The target is the regulatory protein MerR from Actinomycetes, possibly a single domain of it.

Target sequence: MAVDKLDDEDYPAWTMGQAADALDVQPAFLRSLDAAEVVQAHRSSGGHRRYSRRQLRLAARVRELFDDGMTLAAAERIVRLEDELAASRAENADLRRRLGEQAESTETERED

The binder is a 93-residue minibinder with this starting sequence: SVTEEELRELVKAEAAITAEKFGVEPFDDEAIDAITQGAENFVKHEGTDDMKKIAQFARQVLSVLAFGAQIGNTEAYQELLELVMDPAFFEDD

A model of the two together, with the target as the first chain:
């Protein structure tokens, strides 16, 4: 496995078994999250489930919430946090674009 | 080894705990029957008689069902019930 792919948090490097072991969950839990469209696994060319590092973090978070039980309040908080995360990611992408790759050469304006 | 009746009692216990934890209506007999069949499939696939491992399986699947019920996703709820009854669900594709 190439090191570049390990740095890509969206690269589906993890098998079902590896993911289940890392999260200390039954594989059926991950399959259930996939079926419920909560965490939808990637499929390899052979049809096997593969998970990215980002998906593992999401599944871990879902497990934590399920350990405490889901309520209407918890569901509302999840939606709110998802909205905040999407906004933060959009801001990051915009800031990176303004600064250029990593050179930070794009000038838009100057603070004091 | 573990009998169907022992699995059903375990599933009923886990279902009661899960429904209370998620604040949803108690699981009906259809759901209990489906998860009991799923537990039988799990036992067969894993070759296990470890009741703690079986309980973890039941609790984790029931939690996904309870979440679906809590947010009103009846399609995902019904699909998962059907899937766990199919032994193919336990195969890694």
């Amino acid at each position: 496995m190439a090191v570049d792919k390990l740095d890509d948090e969206d690269y589906p490097a993890w098998t079902m078994g590896q993911a289940a072991d890392a999260l200390d969950v039954q594989p059926a839990f991950l399959r259930s999250l996939d079926a419920a469209e909560v965490v939808q696994a990637h499929r390899s060319s052979g049809g096997h489930r593969r998970y990215s590092r980002r998906q593992l973090r999401l599944a871990a978070r879902v497990r934590e919430l399920f350990d405490d039980g889901m309520t209407l309040a918890a569901a509302e908080r999840i939606v709110r946090l998802e909205d905040e995360l999407a906004a933060s990611r959009a801001e990051n992408a915009d800031l990176r674009r303004r600064l250029g790759e990593q050179a930070e050469s794009t000038e838009t304006e100057r603070e004091d | 080894s573990v009998t169907e009746e022992e699995l059903r009692e375990l599933v009923k216990a886990e279902a009661a705990i899960t429904a209370e934890k998620f604040g949803v209506e108690p699981f009906d007999d259809e759901a209990i029957d489906a998860i009991t069949q799923g537990a039988e499939n799990f036992v067969k696939h894993e070759g296990t008689d470890d009741m703690k491992k079986i309980a973890q399986f039941a609790r984790q699947v029931l939690s996904v069902l309870a979440f679906g019920a809590q947010i009103g996703n009846t399609e995902a709820y019904q699909e998962l019930l059907e899937l766990v009854m199919d032994p193919a669900f336990f195969e890694d594709d």

The site centers on a helical, largely nonpolar surface that includes Ala28, Phe29, Ser32, Ala35, Ala36 and Phe66. Loops at Asp24 to Gln26, Glu37 to Val38 and Gly69 to Thr71 border it, and Arg31, Arg43, His48 and Arg49 make a basic patch. The starting binder lays helix 3 across the site, with support from helices 1, 2 and 4, while helix 5 and the tail reach the basic patch.

All structures and outcomes here are computed estimates of the interface, and none has been checked by experiment. Each mutant is made from, and compared with, the best design so far, called the baseline.

Mutant I71M/L80F ranks far lower than the starting design. Before the change, binder Ile71 in helix 3 has no stable contact with the target, and Leu80 in helix 4 rests against target Ser32. The mutant cannot be placed reliably on the target, so there are no new contacts to read. A phenyl ring may be too bulky beside Ser32, but the two substitutions come together and neither can be singled out. Both are dropped.

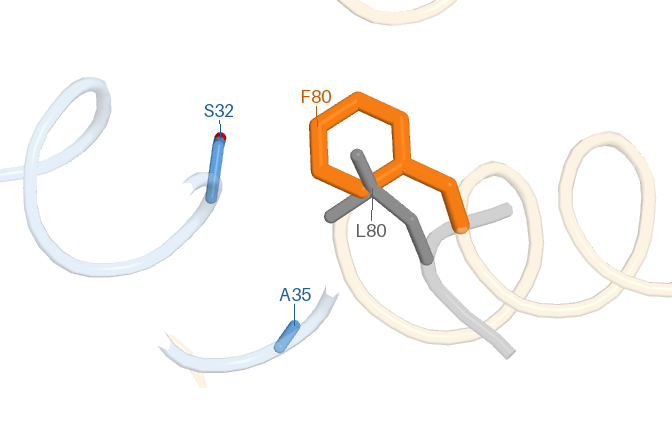
L80F beside target Ser32 and Ala35, with the old side chain in gray, the new one in orange and target residues in blue. Each close-up shows one of several predicted models, with close polar atoms joined by dashes; only those that persist from model to model count as bonds in the text.

G68L, in helix 3, ranks far higher. Binder Gly68 has no side chain to offer and makes no lasting contact, whereas Leu68 packs against target Ala36. The leucine probably fills an empty space over this small nonpolar residue. It also favors a helical backbone much more than glycine does, so it may steady the main interface helix. G68L enters the baseline.

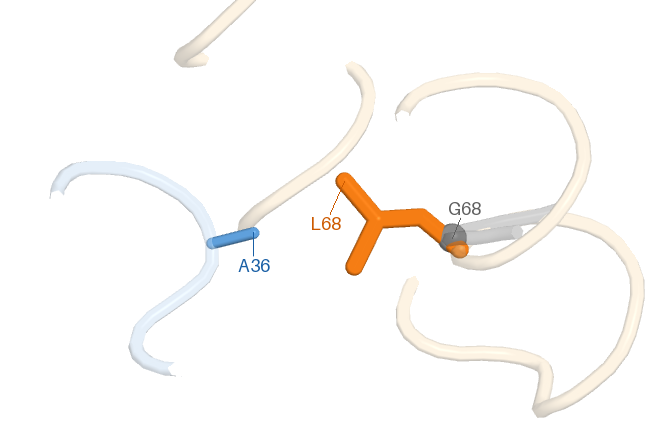
G68L shown with target Ala36.

At the binder's C-terminus, D93L is predicted to be harmless, ranking about level with the baseline. Asp93 lies against target His48 and Arg49, with a backbone hydrogen bond to the first and a salt bridge to the second. Leu93 keeps only the packing on His48. A charge pair at a mobile, exposed chain end is often worth little, which could explain why its loss goes unnoticed. The baseline keeps Asp93.

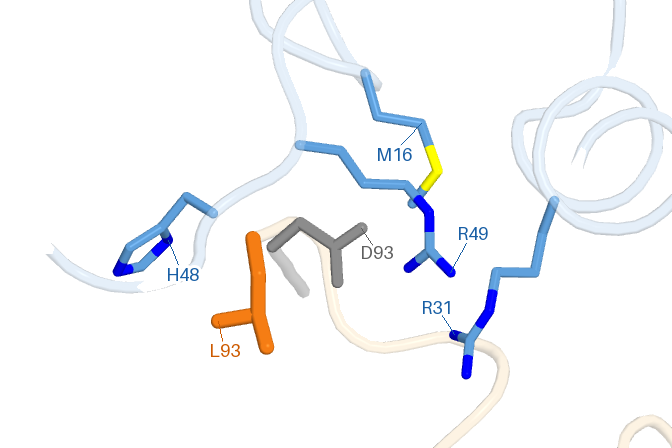
D93L among target Met16, Arg31, His48 and Arg49.

The helix 4 substitution A76L is predicted to be helpful. Binder Ala76 only grazes target Ala35 and Ala36, while the longer Leu76 settles against Ala36 and Glu37. Alanine facing alanine buries little surface, and the leucine seems to supply the missing reach. A76L is carried forward, so two binder leucines now meet target Ala36.

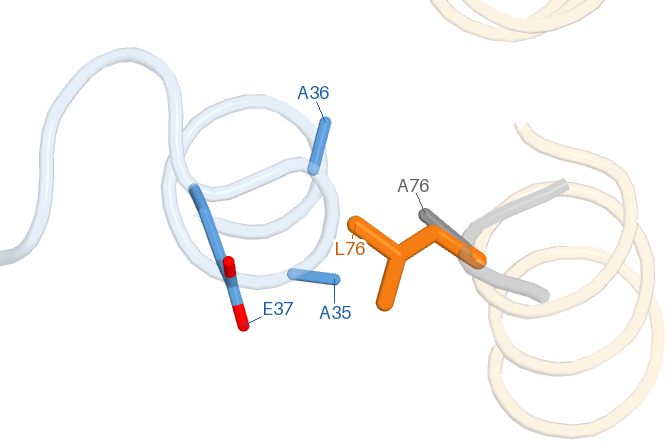
A76L next to target Ala35, Ala36 and Glu37.

Reversing a charge in helix 1 with K21D gives a mutant that ranks lower. Binder Lys21 hydrogen-bonds to the backbone of target Phe66 and lies along Asp68 and Gly69. Asp21 just brushes Gly69. Aspartate is shorter and cannot donate that hydrogen bond, and its negative charge is likely unwelcome near target Asp67 and Asp68. A new hydrogen bond from binder Gln70 to the backbone of target Leu72 does not make up the difference, and Lys21 stays.

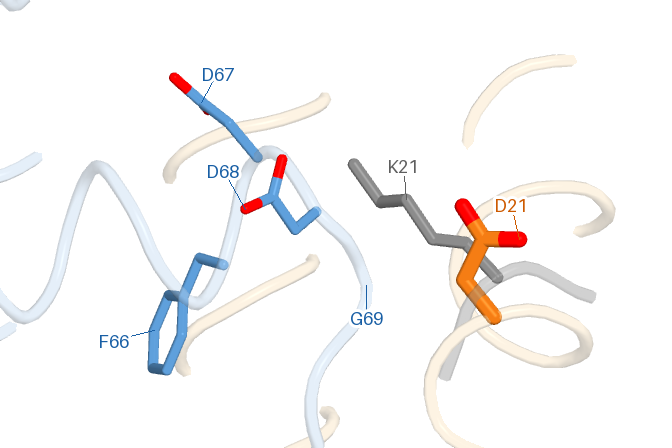
K21D with target Phe66, Asp67, Asp68 and Gly69.

F67L, in helix 3, is predicted to be harmful. The ring of binder Phe67 spans target Val38, Phe66 and Leu72, but Leu67 reaches only Phe66. Both side chains are nonpolar, so the likely difference is size and shape: the broad ring covers a hydrophobic patch that leucine leaves partly open. The substitution is discarded.

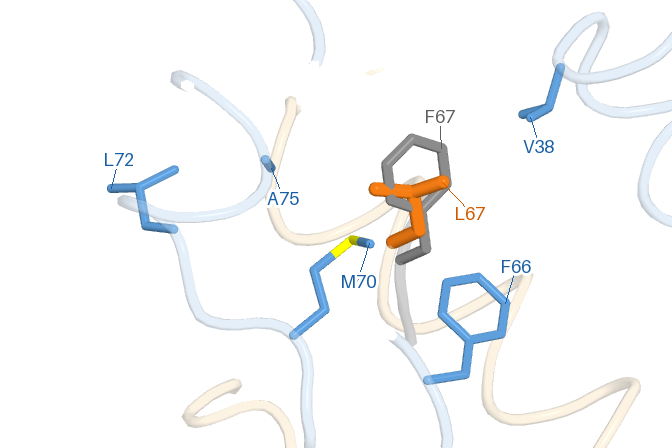
F67L with target Val38, Phe66, Met70, Leu72 and Ala75.

The double mutant L68F/D92S ranks far below the baseline. Binder Leu68 in helix 3 sits against target Ala36, and Asp92 in the tail makes only glancing contact with target Arg31, Arg43, Gly47 and Arg49. With both replaced, the prediction finds no dependable arrangement of the complex. A rigid ring may overfill the space that suits leucine, and removing an acid near the arginines may also cost something. This mutant cannot separate the two effects, and neither substitution is kept.

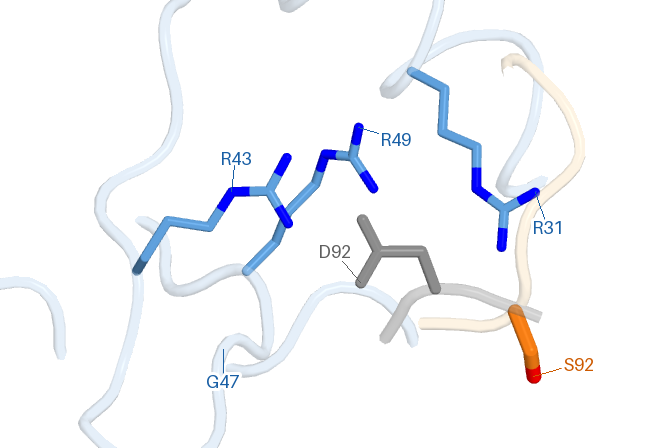
D92S near target Arg31, Arg43, Gly47 and Arg49.

Trimming helix 4 with L83A lowers the ranking. Binder Leu83 scarcely reaches target Ala35, and Ala83 has no consistent target contact. So small a change at the interface hardly explains the result. Leu83 may instead support the binder's own fold or its interface neighbors, and it remains in the baseline.

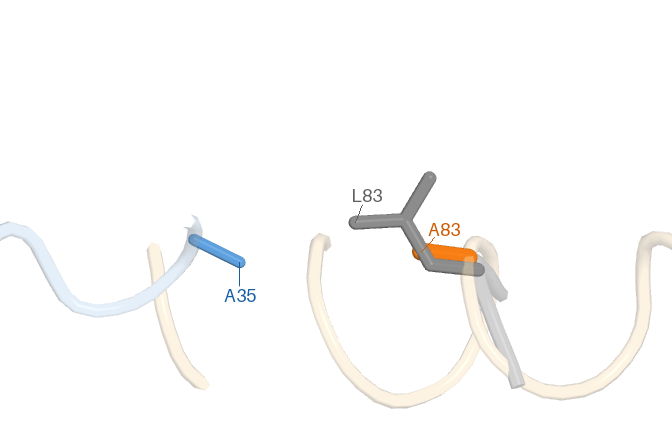
L83A shown with target Ala35.

Q60N, which shortens a helix 3 side chain by one methylene, is predicted to be harmful. Binder Gln60 packs against target Val25 and Phe29 and hydrogen-bonds to the backbone of Gln26. Asn60 retains only the Phe29 contact. The neighbors change too: binder Gln56 loses its hydrogen bonds to target Asp24 and Gln26, and binder Val64 comes away from Phe29, while the backbones of binder Lys53 and Phe57 gain hydrogen bonds to Gln26. The amide apparently needs the full length of glutamine to hold this loop in its original arrangement. Gln60 is retained.

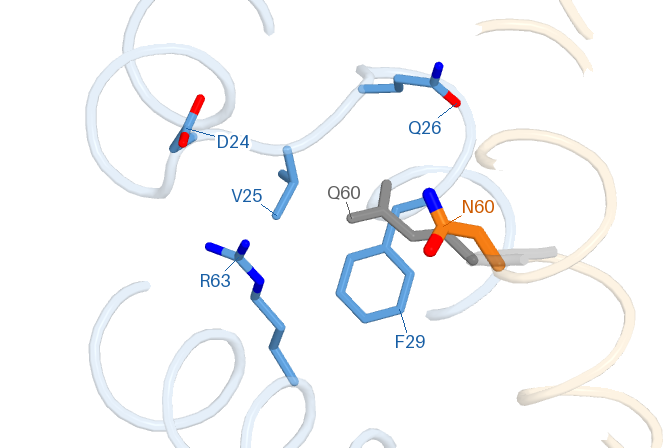
Q60N with target Asp24, Val25, Gln26, Phe29 and Arg63.

One helical turn along, V64Y ranks far lower. Binder Val64 fits against target Phe29 and Ser32 in the middle of the interface, and the tyrosine mutant yields no trustworthy model of the complex. The helices probably approach too closely here for a large aromatic side chain, which would push the surrounding contacts apart. The baseline is unchanged.

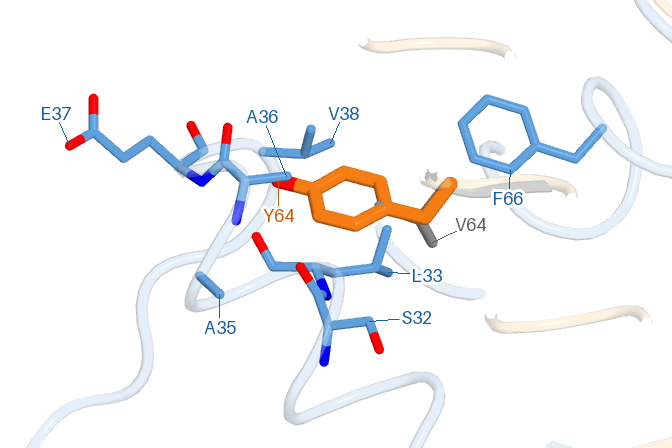
V64Y laid onto the earlier design's pose, with target Ser32, Leu33, Ala35, Ala36, Glu37, Val38 and Phe66.

F42Y, in helix 2, leaves the ranking about where it is. Binder Phe42 rests on target Gln26. Tyr42 does the same and adds a hydrogen bond to it, and binder Phe57 also comes against Gln26. A hydrogen bond at an exposed edge largely replaces one to water, which may be why the added contacts bring no clear gain. Phe42 stays.

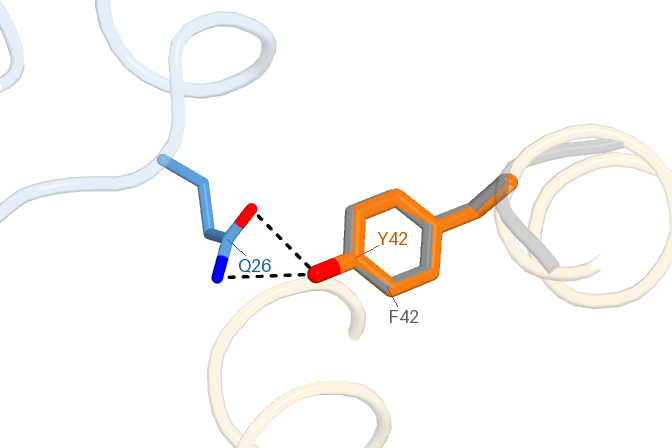
F42Y beside target Gln26.

Back at the C-terminus, D93Y ranks about the same as the baseline. In the current model, binder Asp93 makes a backbone hydrogen bond to target His48. Tyr93 packs against His48, and its backbone bonds to Arg49 instead. With aspartate, leucine and tyrosine all faring alike, the identity of this side chain appears to matter little. The substitution is not adopted.

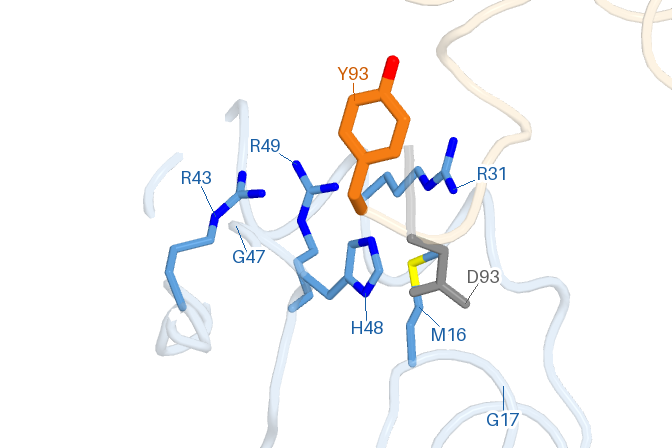
D93Y among target Met16, Gly17, Arg31, Arg43, Gly47, His48 and Arg49.

T18I/E91A, changing helices 1 and 5, ranks higher. Neither binder position holds a stable contact with the target before or after, so their contacts do not explain the gain. Ile18 might improve packing within the binder, and Ala91 might alter how the acidic tail lies, but these are guesses and neither substitution is tested alone. Both join the baseline.

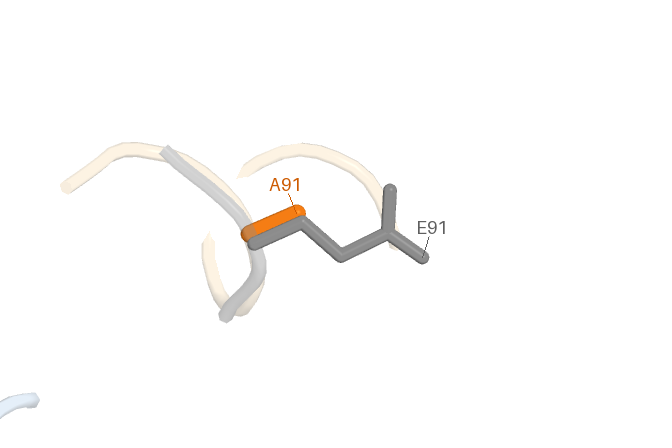
E91A, with no target residue close enough to be drawn.

Adding a hydroxyl in helix 5 with F89Y is predicted to be harmful. Binder Phe89 packs against target Ala28 and Arg31, and its backbone hydrogen-bonds to Arg31. Tyr89 keeps the Arg31 contacts and gains hydrogen bonds to the backbones of Ala28 and Ser32 and to the Ser32 side chain, but loses the packing on Ala28. The new bonds may not repay the cost of stripping water from the hydroxyl and disturbing a nonpolar fit. The baseline keeps Phe89.

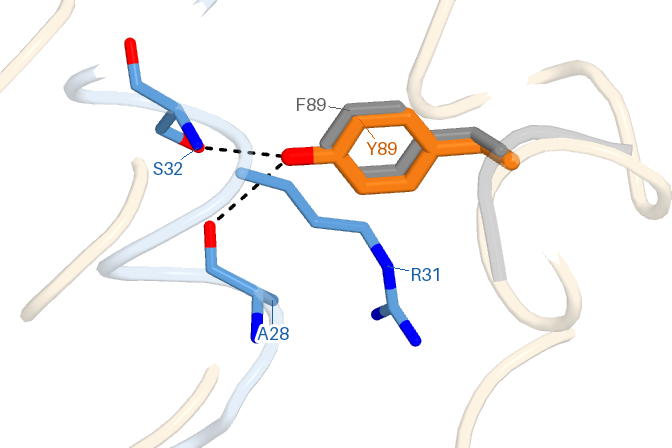
F89Y with target Ala28, Arg31 and Ser32.

With Q56F in helix 3, the design ranks far lower. Binder Gln56 hydrogen-bonds to the backbone of target Asp24 and to Gln26, against which it also packs. Phe56 lies on Val25 and Gln26 but can form neither bond. The tail shifts as well: binder Asp92, well engaged in this baseline, loses its salt bridge to target Arg43 and its backbone hydrogen bonds to Arg31 and Arg49. Binder Ala91 gains a backbone hydrogen bond to Arg31, and Asp93 a salt bridge to Arg49. Losing the polar links to the target loop is the most direct explanation, though the tail may contribute. Gln56 remains.

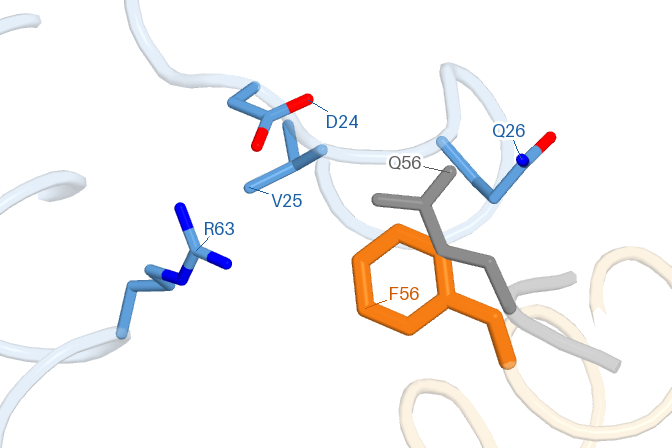
Q56F with target Asp24, Val25, Gln26 and Arg63.

Mutant V61I/F90Y, in helices 3 and 5, ranks lower. Binder Val61 only skims target Ala28 and Ser32, while Ile61 packs properly against Ala28. Binder Phe90 makes a backbone hydrogen bond to target Arg31, whereas Tyr90 has just faint contact with Ala28 and Arg31. Binder Phe89 gains a contact with target Ser32, but Asp92 again loses its links to Arg31, Arg43 and Arg49. The disturbed tail may outweigh the added packing, although which substitution is responsible is unknown. Neither is carried forward.

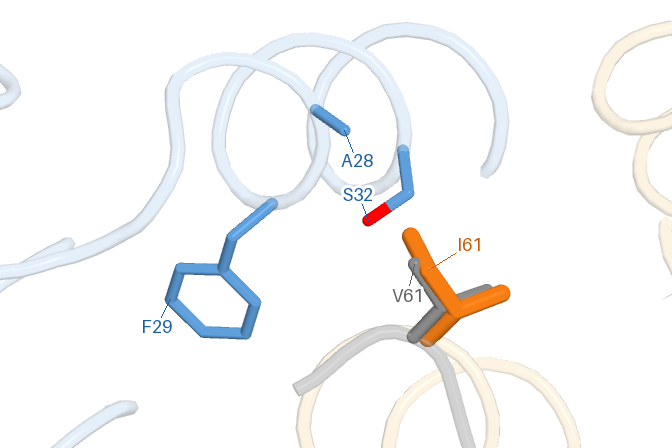
V61I next to target Ala28, Phe29 and Ser32.

The best design overall is T18I/G68L/A76L/E91A. It ranks far higher than the starting design, and its interface is predicted with confidence.

Final sequence: SVTEEELRELVKAEAAIIAEKFGVEPFDDEAIDAITQGAENFVKHEGTDDMKKIAQFARQVLSVLAFLAQIGNTELYQELLELVMDPAFFADD

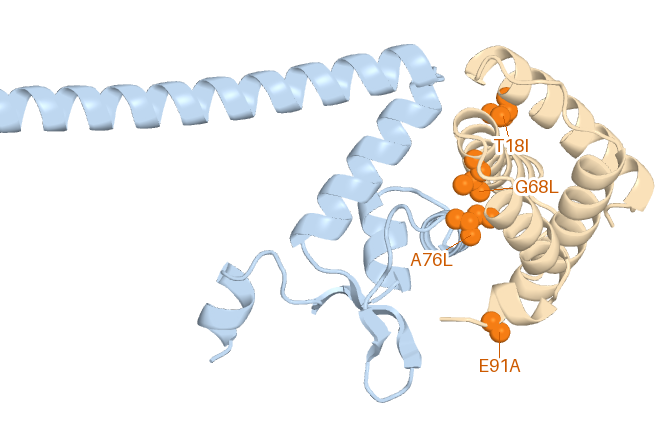
The whole final complex, with the target in pale blue, the binder in pale orange and the side chains that differ from the start as orange spheres.

Against this target, the predictions favor a nonpolar binder face with carefully sized side chains. A compact Val64 sits over target Phe29 and Ser32, an aromatic Phe67 covers Val38 and Phe66, and leucines at binder positions 68 and 76 reach Ala36, with Leu68 giving the largest gain. Binder Leu83 is preferred to alanine despite its marginal contact, and Phe89 to tyrosine against target Ala28 and Arg31. Binder Ile18 and Ala91 are favored as a pair, for reasons their contacts do not reveal.

Around that face, the predictions favor long polar side chains that reach the target backbone: glutamines at binder positions 56 and 60 for the Asp24 to Gln26 loop, and Lys21 near target Asp67 and Asp68. Binder Asp92 meets the target's arginines in the final model, though its contribution is never isolated, while position 93 tolerates varied side chains and position 42 accepts phenylalanine or tyrosine. The changes to avoid are a bulky ring at binder position 64, a nonpolar ring at 56, shorter side chains at 60 or 67, and an acid at 21. Phenylalanine at 68 or 80 is suspect, as are Ile61 and Tyr90, but each is seen only in a double mutant.